The target is an RxLR effector protein.

Target sequence: MFNIPKDQLKAAQDIIRHDPSLIWYTKSYDSLDIRSVVEAVLNFGTWKQTQHLIKILGMDKVAQLFAWHNTQSRSNLHKLARNYYSHYFARYAPNYTHT

Starting binder: DDDSEILVLPVTQDGKTVTIEASKDGKGLSKPFKFVPIVLLDGVDKKEVKKQVKEFNKKLKKKGIDVEVIYDEEENSLLLLSPDPNFSVKEELN

The predicted pose of the binder on its target:
Amino acid sequence: MFNIPKDQLKAAQDIIRHDPSLIWYTKSYDSLDIRSVVEAVLNFGTWKQTQHLIKILGMDKVAQLFAWHNTQSRSNLHKLARNYYSHYFARYAPNYTHT
Amino acid sequence: DDDSEILVLPVTQDGKTVTIEASKDGKGLSKPFKFVPIVLLDGVDKKEVKKQVKEFNKKLKKKGIDVEVIYDEEENSLLLLSPDPNFSVKEELN
């Protein structure tokens, strides 16, 4: 669904590898889907980790992944994170927040 | 100082306020607060809040502090935005 270069996927997975508390229930870091990484970082990541993720994937791609989570009735993205990042990406990725 | 700015807004009746201090250097955070809204007193003058937030954001931009405050009028709350991985905000109840 999302076309993520392998190098970028690996770098994003390394955020979880270096802070396993973000996804505490697995050690299979190389099998993490990018949607799971983004969900965990937006929900629980520090601001530095969040900005690092954005630097890895680019603002527009993270906004697209955020928008995807917002359309899923079963997404684990927290209500507060949904509210915050709706404003955040409206400011910094306005072309990708109109889904 | 010229590396920080302060916004003070009421959160309860009888004079309790929140102080938001934004600065360039990432100092002053007691905890990294990412996305929890700061809810204001129900009776606040929303036009005055908008004015103070707009003025605060102008001062931040003039000083090169890459932080922006958004007033969410529907929730009567403030949100803090920044693309800076090291941005610093100090939130204090007085």

All structures and outcomes here are computed predictions, and none has been measured in an experiment.

What happens when the binder takes Glu68Leu in strand 4 and Leu81Tyr in strand 5?

Prediction: The mutant ranks far lower, so the starting binder remains the current lead. Glu68 forms a salt bridge with target Arg91, while Leu81 rests against target Tyr84, Tyr88 and Arg91. The mutant cannot be placed reliably on the target. Losing the charge or crowding the aromatic rings could each be responsible.

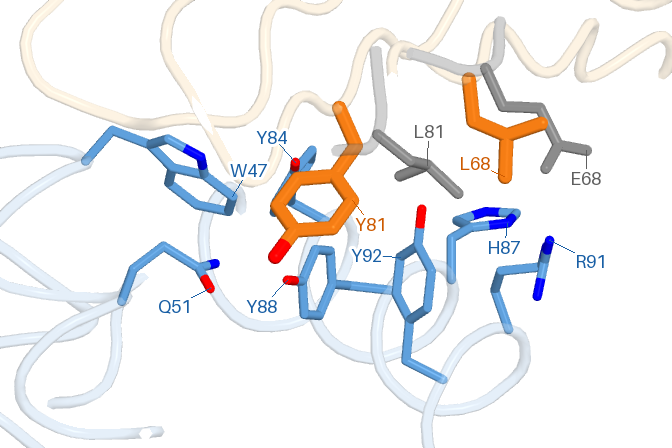
Leu81Tyr and Glu68Leu are overlaid on the earlier pose near target Tyr84, Tyr88 and Arg91, with old side chains gray, new ones orange and target residues blue. These views use one predicted model apiece and draw its polar contacts as dashes; the text follows the consensus of the predictions, so the two can differ.

How does Leu81Phe fare alongside the loop edit Asp84Leu?

Prediction: Predicted affinity falls sharply, and neither edit is kept. In the current lead, Asp84 hydrogen-bonds through backbone to target Trp47; the mutant has no dependable binding geometry. Phenylalanine may be too bulky for leucine's place, though removing the polar side chain at 84 could also matter.

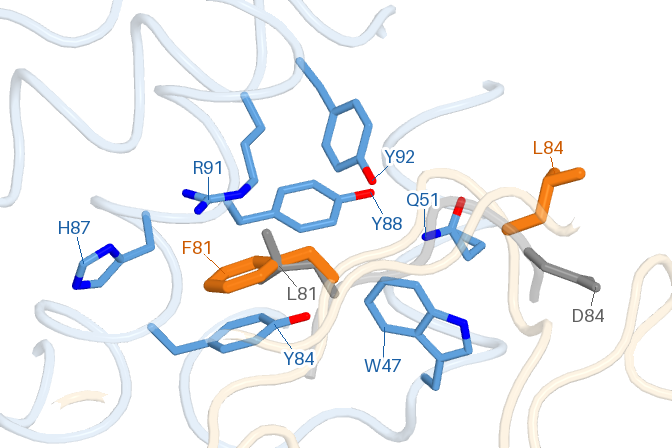
Leu81Phe and Asp84Leu are shown with target Trp47, Gln51, Tyr84 and Tyr88.

What does the loop edit Val36Pro do?

Prediction: The modelled interaction gets stronger, and this mutant becomes the current lead. Valine has no consistent partner, whereas proline lies against target Tyr84 and Tyr85. Binder Pro37 gains contact with target Trp47 and Tyr84, and binder Ile38 with target Leu80. Binder Lys34 gives up its hydrogen bonds to the backbone of target Val41, Leu42 and Gly45. Proline's rigid ring probably shapes the loop for nonpolar packing that outweighs this loss.

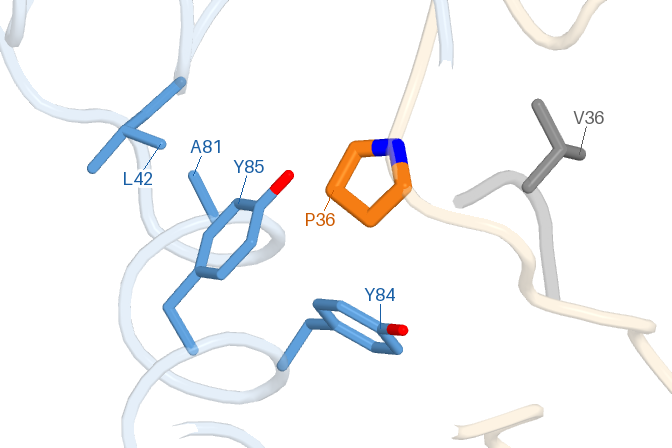
Val36Pro is shown near target Tyr84 and Tyr85, with the old binder overlaid on the new pose.

What follows from Lys34His in that loop and Phe87Val in strand 6?

Prediction: The pair is predicted to be tolerated, with no clear gain, and the current lead stays. Lys34 now only grazes target Gly45 and Thr46, and Phe87 leans on target Trp47; neither replacement holds a contact. Binder Glu75 also loses its salt bridge to target Lys79. These contacts may be dispensable, or offset by binder Ser82 newly meeting target Trp47.

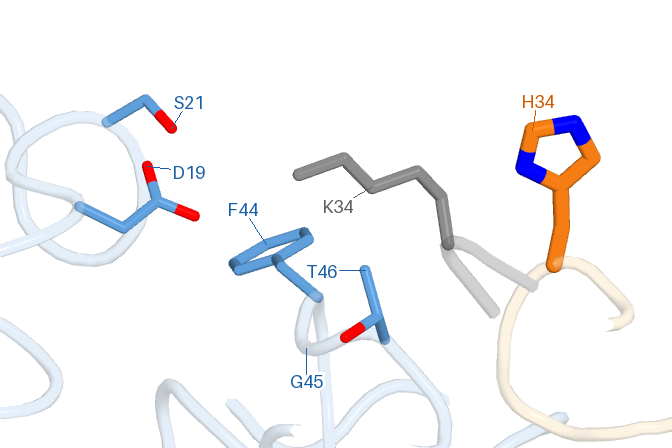
Lys34His appears beside target Asp19, Ser21, Gly45 and Thr46.

How do Pro32Thr in the loop and Asp72Lys in strand 4 compare with the current lead?

Prediction: Together they are predicted to impair binding and are dropped. Thr32 reaches target Thr46, where proline has no stable contact. Lys72 lies against target His87, replacing aspartate's hydrogen bond to target Asn83. Binder Glu75 and Leu81 lose target Lys79 and Tyr92, respectively. Giving up a hydrogen-bond acceptor at 72 may be costly, but that edit is not isolated.

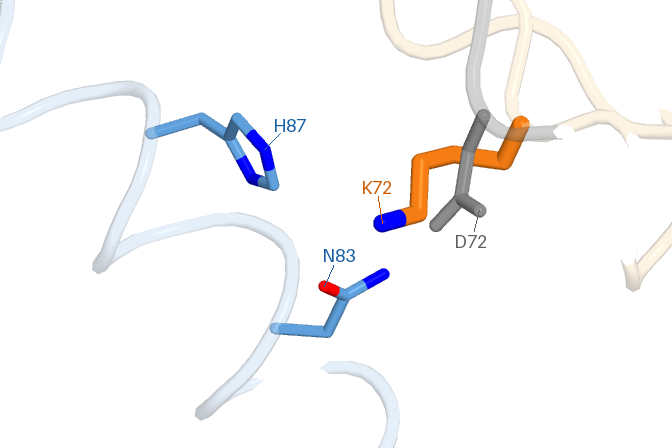
Asp72Lys is shown with target Asn83 and His87.

What if two acids in strand 4 become amides, through Glu68Gln and Asp72Asn?

Prediction: The modelled interaction gets weaker, leaving the current lead in place. Gln68 touches and hydrogen-bonds to target Arg91 but cannot form a salt bridge, and Asn72 only brushes target Asn83. Binder Asp66 picks up target Arg91 and Tyr92, while packing on target Tyr92, Gln51 and Trp47 by binder Leu81, Pro85 and Phe87 disappears. One or both charges probably help.

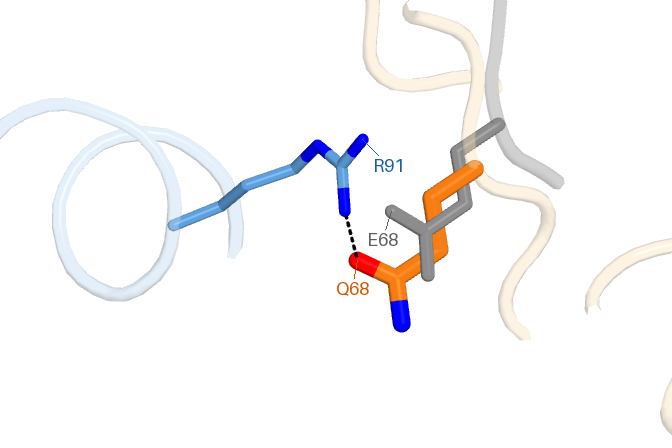
Glu68Gln is shown beside target Arg91.

Where does a mutant with Pro32Gln and Leu81Trp rank?

Prediction: It ranks far lower and is set aside. Pro32 has no regular partner, but Leu81 nestles among target Tyr84, Tyr88 and Tyr92. No trustworthy pose emerges for the mutant. Overfilling this site would fit all three aromatic replacements at 81, although each comes with a second edit.

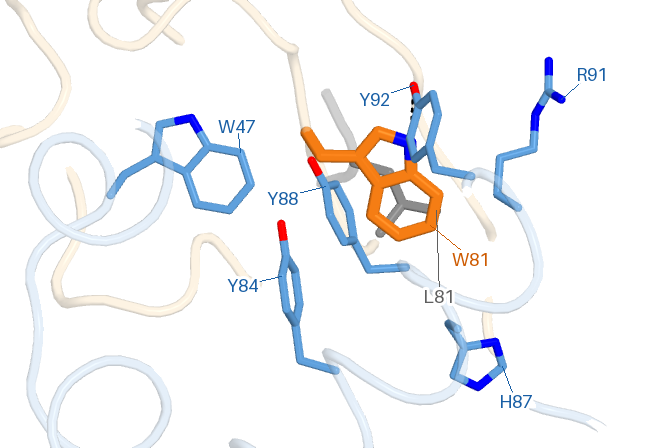
Leu81Trp appears among target Tyr84, Tyr88 and Tyr92.

What is the effect of the loop edits Lys34Leu and Ser82Tyr?

Prediction: They are predicted to be severely damaging, and neither is retained. Lys34 makes only glancing contact, while Ser82 has a backbone hydrogen bond with target Tyr88. The mutant's placement is too uncertain to assign contacts. A large ring at 82 might prevent the close approach that this bond needs, though Leu34 may contribute.

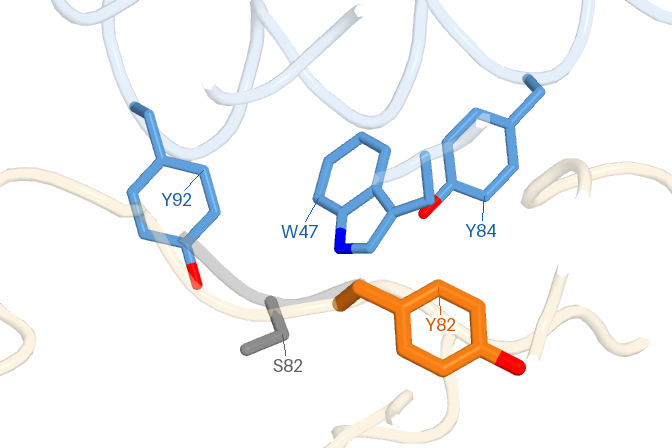
Ser82Tyr is shown with target Trp47, Tyr84 and Tyr92.

How does Asp84Trp fare alone?

Prediction: Predicted affinity falls, so Asp84 stays. The backbone hydrogen bond to target Trp47 disappears, and the new ring merely skims target Trp47 and Gln51. Binder Pro85 and Leu81 lose target Gln51 and Tyr92, although binder Asp66 gains a salt bridge to target Arg91. The bulky side chain seems to displace the loop while adding little packing.

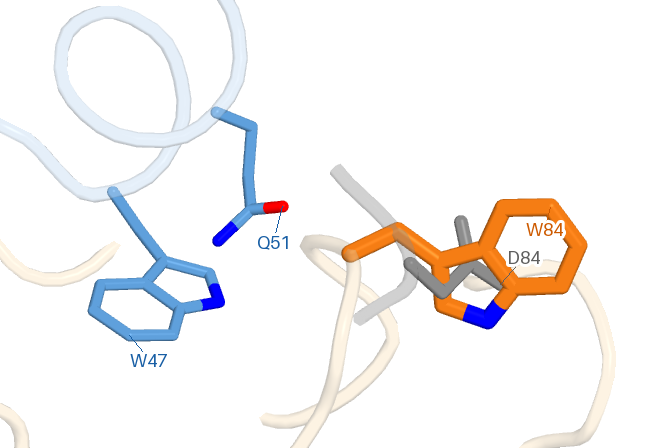
Asp84Trp appears next to target Trp47 and Gln51.

What does Leu81Glu do by itself?

Prediction: The modelled interaction gets much weaker, and the current lead is unchanged. Leucine's fit among the target tyrosines gives way to a complex with no reliable arrangement. Burying a carboxylate there would mean stripping away its water. Together with the aromatic mutants, this suggests that the site needs both moderate size and nonpolar character.

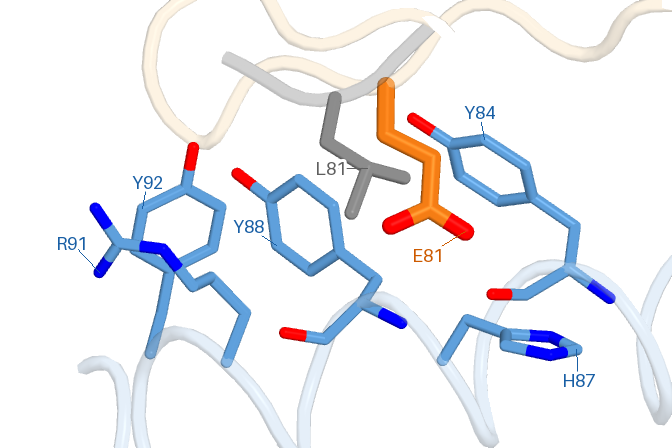
Leu81Glu is overlaid on the earlier pose near target Tyr84, Tyr88 and Tyr92.

What comes of Phe35Gly in the loop with Ile38Val in strand 3?

Prediction: The pair is predicted to improve binding, and both edits enter the current lead. Phe35 only brushes target Asn43, Phe44 and Gly45, whereas Gly35 forms a backbone-to-backbone hydrogen bond with target Gly45. Val38 keeps isoleucine's contacts with target Leu80 and Tyr84. Target Arg91 gains a salt bridge from binder Asp66 and packing from binder Glu68, while binder Leu81 loses target Tyr92. Glycine plausibly lets the backbones approach, but the credit cannot be divided.

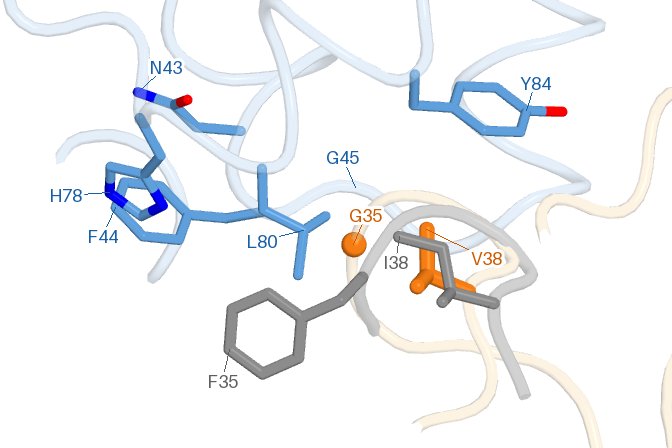
Phe35Gly and Ile38Val are shown with target Phe44, Gly45, Leu80 and Tyr84.

How does the binder respond to Gly35Ala with Phe87Val?

Prediction: This mutant ranks lower and is not carried forward. Ala35 touches target Thr46 and Trp47 but lacks the bond to target Gly45, and Val87 loses a faint contact with target Trp47. Binder Asp84 and Pro85 also lose their links to target Trp47 and Gln51. Since Phe87Val appears in an earlier tolerated pair, alanine's added methyl is the likelier cause.

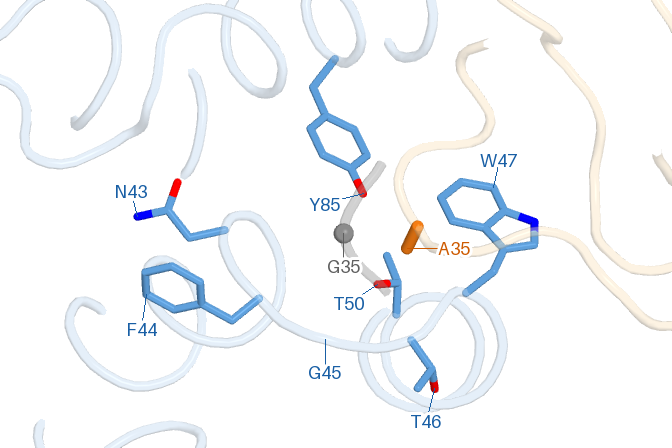
Gly35Ala appears beside target Gly45, Thr46 and Trp47.

What happens with Leu80Ile in the binder's strand 5?

Prediction: Predicted affinity holds about level, and the current lead keeps leucine. Either residue makes the backbone hydrogen bond to target Tyr84. Neither side chain packs against the target, which probably explains why the branching matters little.

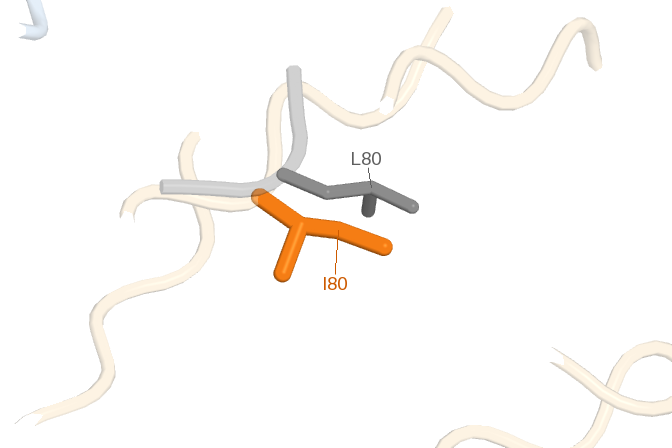
Leu80Ile is shown with no target residue close enough to draw.

Where does the loop edit Val67Gln place the binder?

Prediction: The mutant ranks about the same and is not adopted. Valine grazes target Arg91, and glutamine grazes both Arg91 and Tyr92. Binder Asp66 and Leu81 gain contacts with target Tyr92, while binder Asp84 loses its bond to target Trp47. The position appears peripheral, and these shifts may cancel.

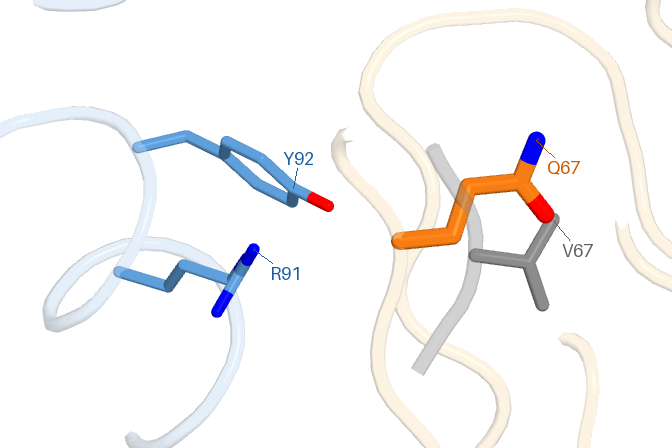
Val67Gln is shown near target Arg91 and Tyr92.

What results from Pro36Trp?

Prediction: The edit is predicted to be damaging, so proline stays. Pro36 now sits against target Leu80, Ala81, Tyr84 and Tyr85. Tryptophan keeps those partners and adds target Asn43 and His78, but binder Asp66 and Ile70 lose target Arg91 and His87. Proline's advantage over both valine and tryptophan suggests that loop shape counts for more here than reach.

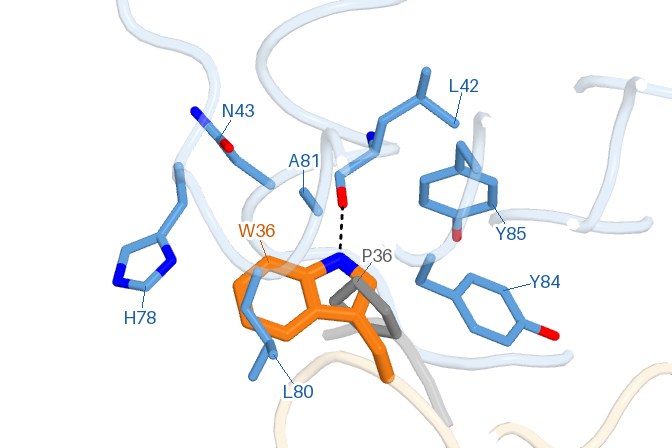
Pro36Trp appears among target Asn43, His78, Leu80, Tyr84 and Tyr85.

How do the loop edits Phe33Thr and Asp84Glu fare together?

Prediction: Predicted affinity rises, making this mutant the current lead. Thr33 lightly touches target Thr46, giving up Phe33's backbone-to-backbone bond with target Trp47. Glu84 keeps aspartate's backbone hydrogen bond to target Trp47 and also bonds to target Gln51. Binder Pro32 meets target Thr46, and binder Lys34 and Gly35 gain hydrogen bonds to target Ser21 and Phe44. Some contacts with target Arg91 and His87 disappear. Better seating of both loops may explain the gain, though neither edit is tried alone.

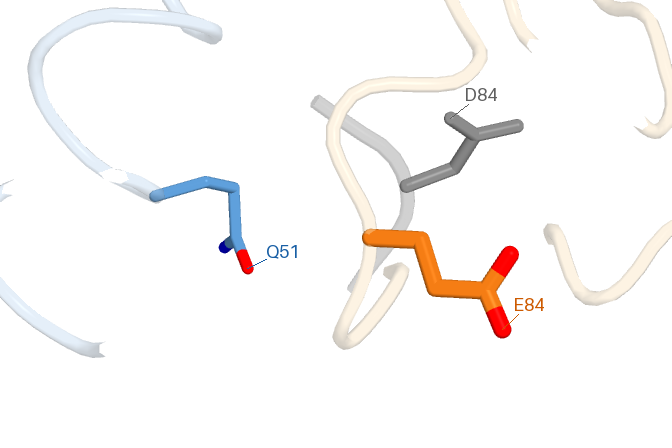
Asp84Glu is shown beside target Gln51.

What is the outcome of Asp72Pro with Ser82His?

Prediction: The pair is predicted to impair binding greatly and is discarded. Pro72 loses the hydrogen bond to target Asn83, and His82 rests on target Trp47 in place of serine's backbone bonds with target Tyr88 and Tyr92. Binder Lys34 and Glu75 gain contacts, but binder Pro32 and Glu84 lose target Thr46 and Gln51. Proline may distort strand 4, and histidine, like tyrosine, may be too large at 82.

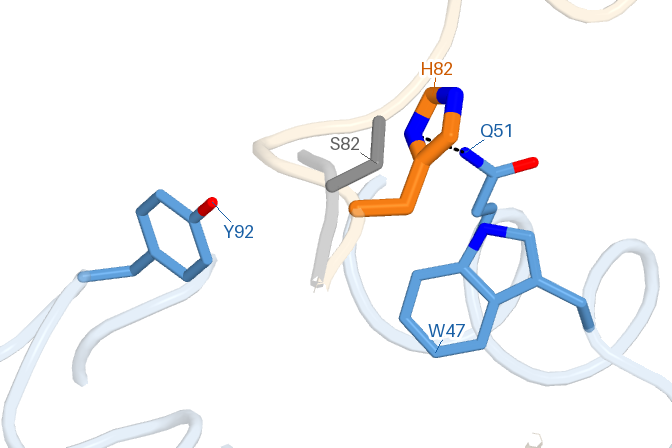
Ser82His appears with target Trp47, Gln51 and Tyr92.

The best design overall carries Phe33Thr, Phe35Gly, Val36Pro, Ile38Val and Asp84Glu. It ranks far higher than the start, and its interface is confidently predicted.

Final binder: DDDSEILVLPVTQDGKTVTIEASKDGKGLSKPTKGPPVVLLDGVDKKEVKKQVKEFNKKLKKKGIDVEVIYDEEENSLLLLSPEPNFSVKEELN

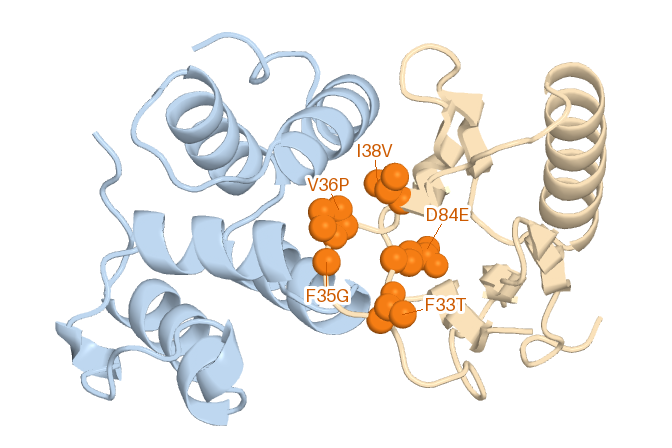
The final complex is shown with the target pale blue, the binder pale orange and side chains that differ from the start as orange spheres.

The predictions favor compact nonpolar side chains against this target's aromatic surface. Binder Pro36, Pro37 and Val38 together cover target Trp47, Leu80, Ala81, Tyr84 and Tyr85, while binder Leu81 fits against target Tyr84 and Tyr88. Single edits give direct support for proline at 36 and leucine at 81.

Around this core, the predictions favor close backbone contacts and acidic side chains, though the evidence comes mostly from paired edits. Binder Gly35 pairs with the backbone of target Phe44 and Gly45, and the small binder Ser82 sits by target Tyr88 and Tyr92. Binder Glu68 meets target Arg91, binder Asp72 meets target Asn83, and binder Glu84 meets target Trp47 and Gln51. Binder positions 67 and 80 accept the replacements tried.

In the binder, the predictions argue against glutamate at 81 and tryptophan at 36 or 84. Less directly, they disfavor aromatic rings at 81 or 82, a side chain at 35, and removal of the acids at 68 and 72.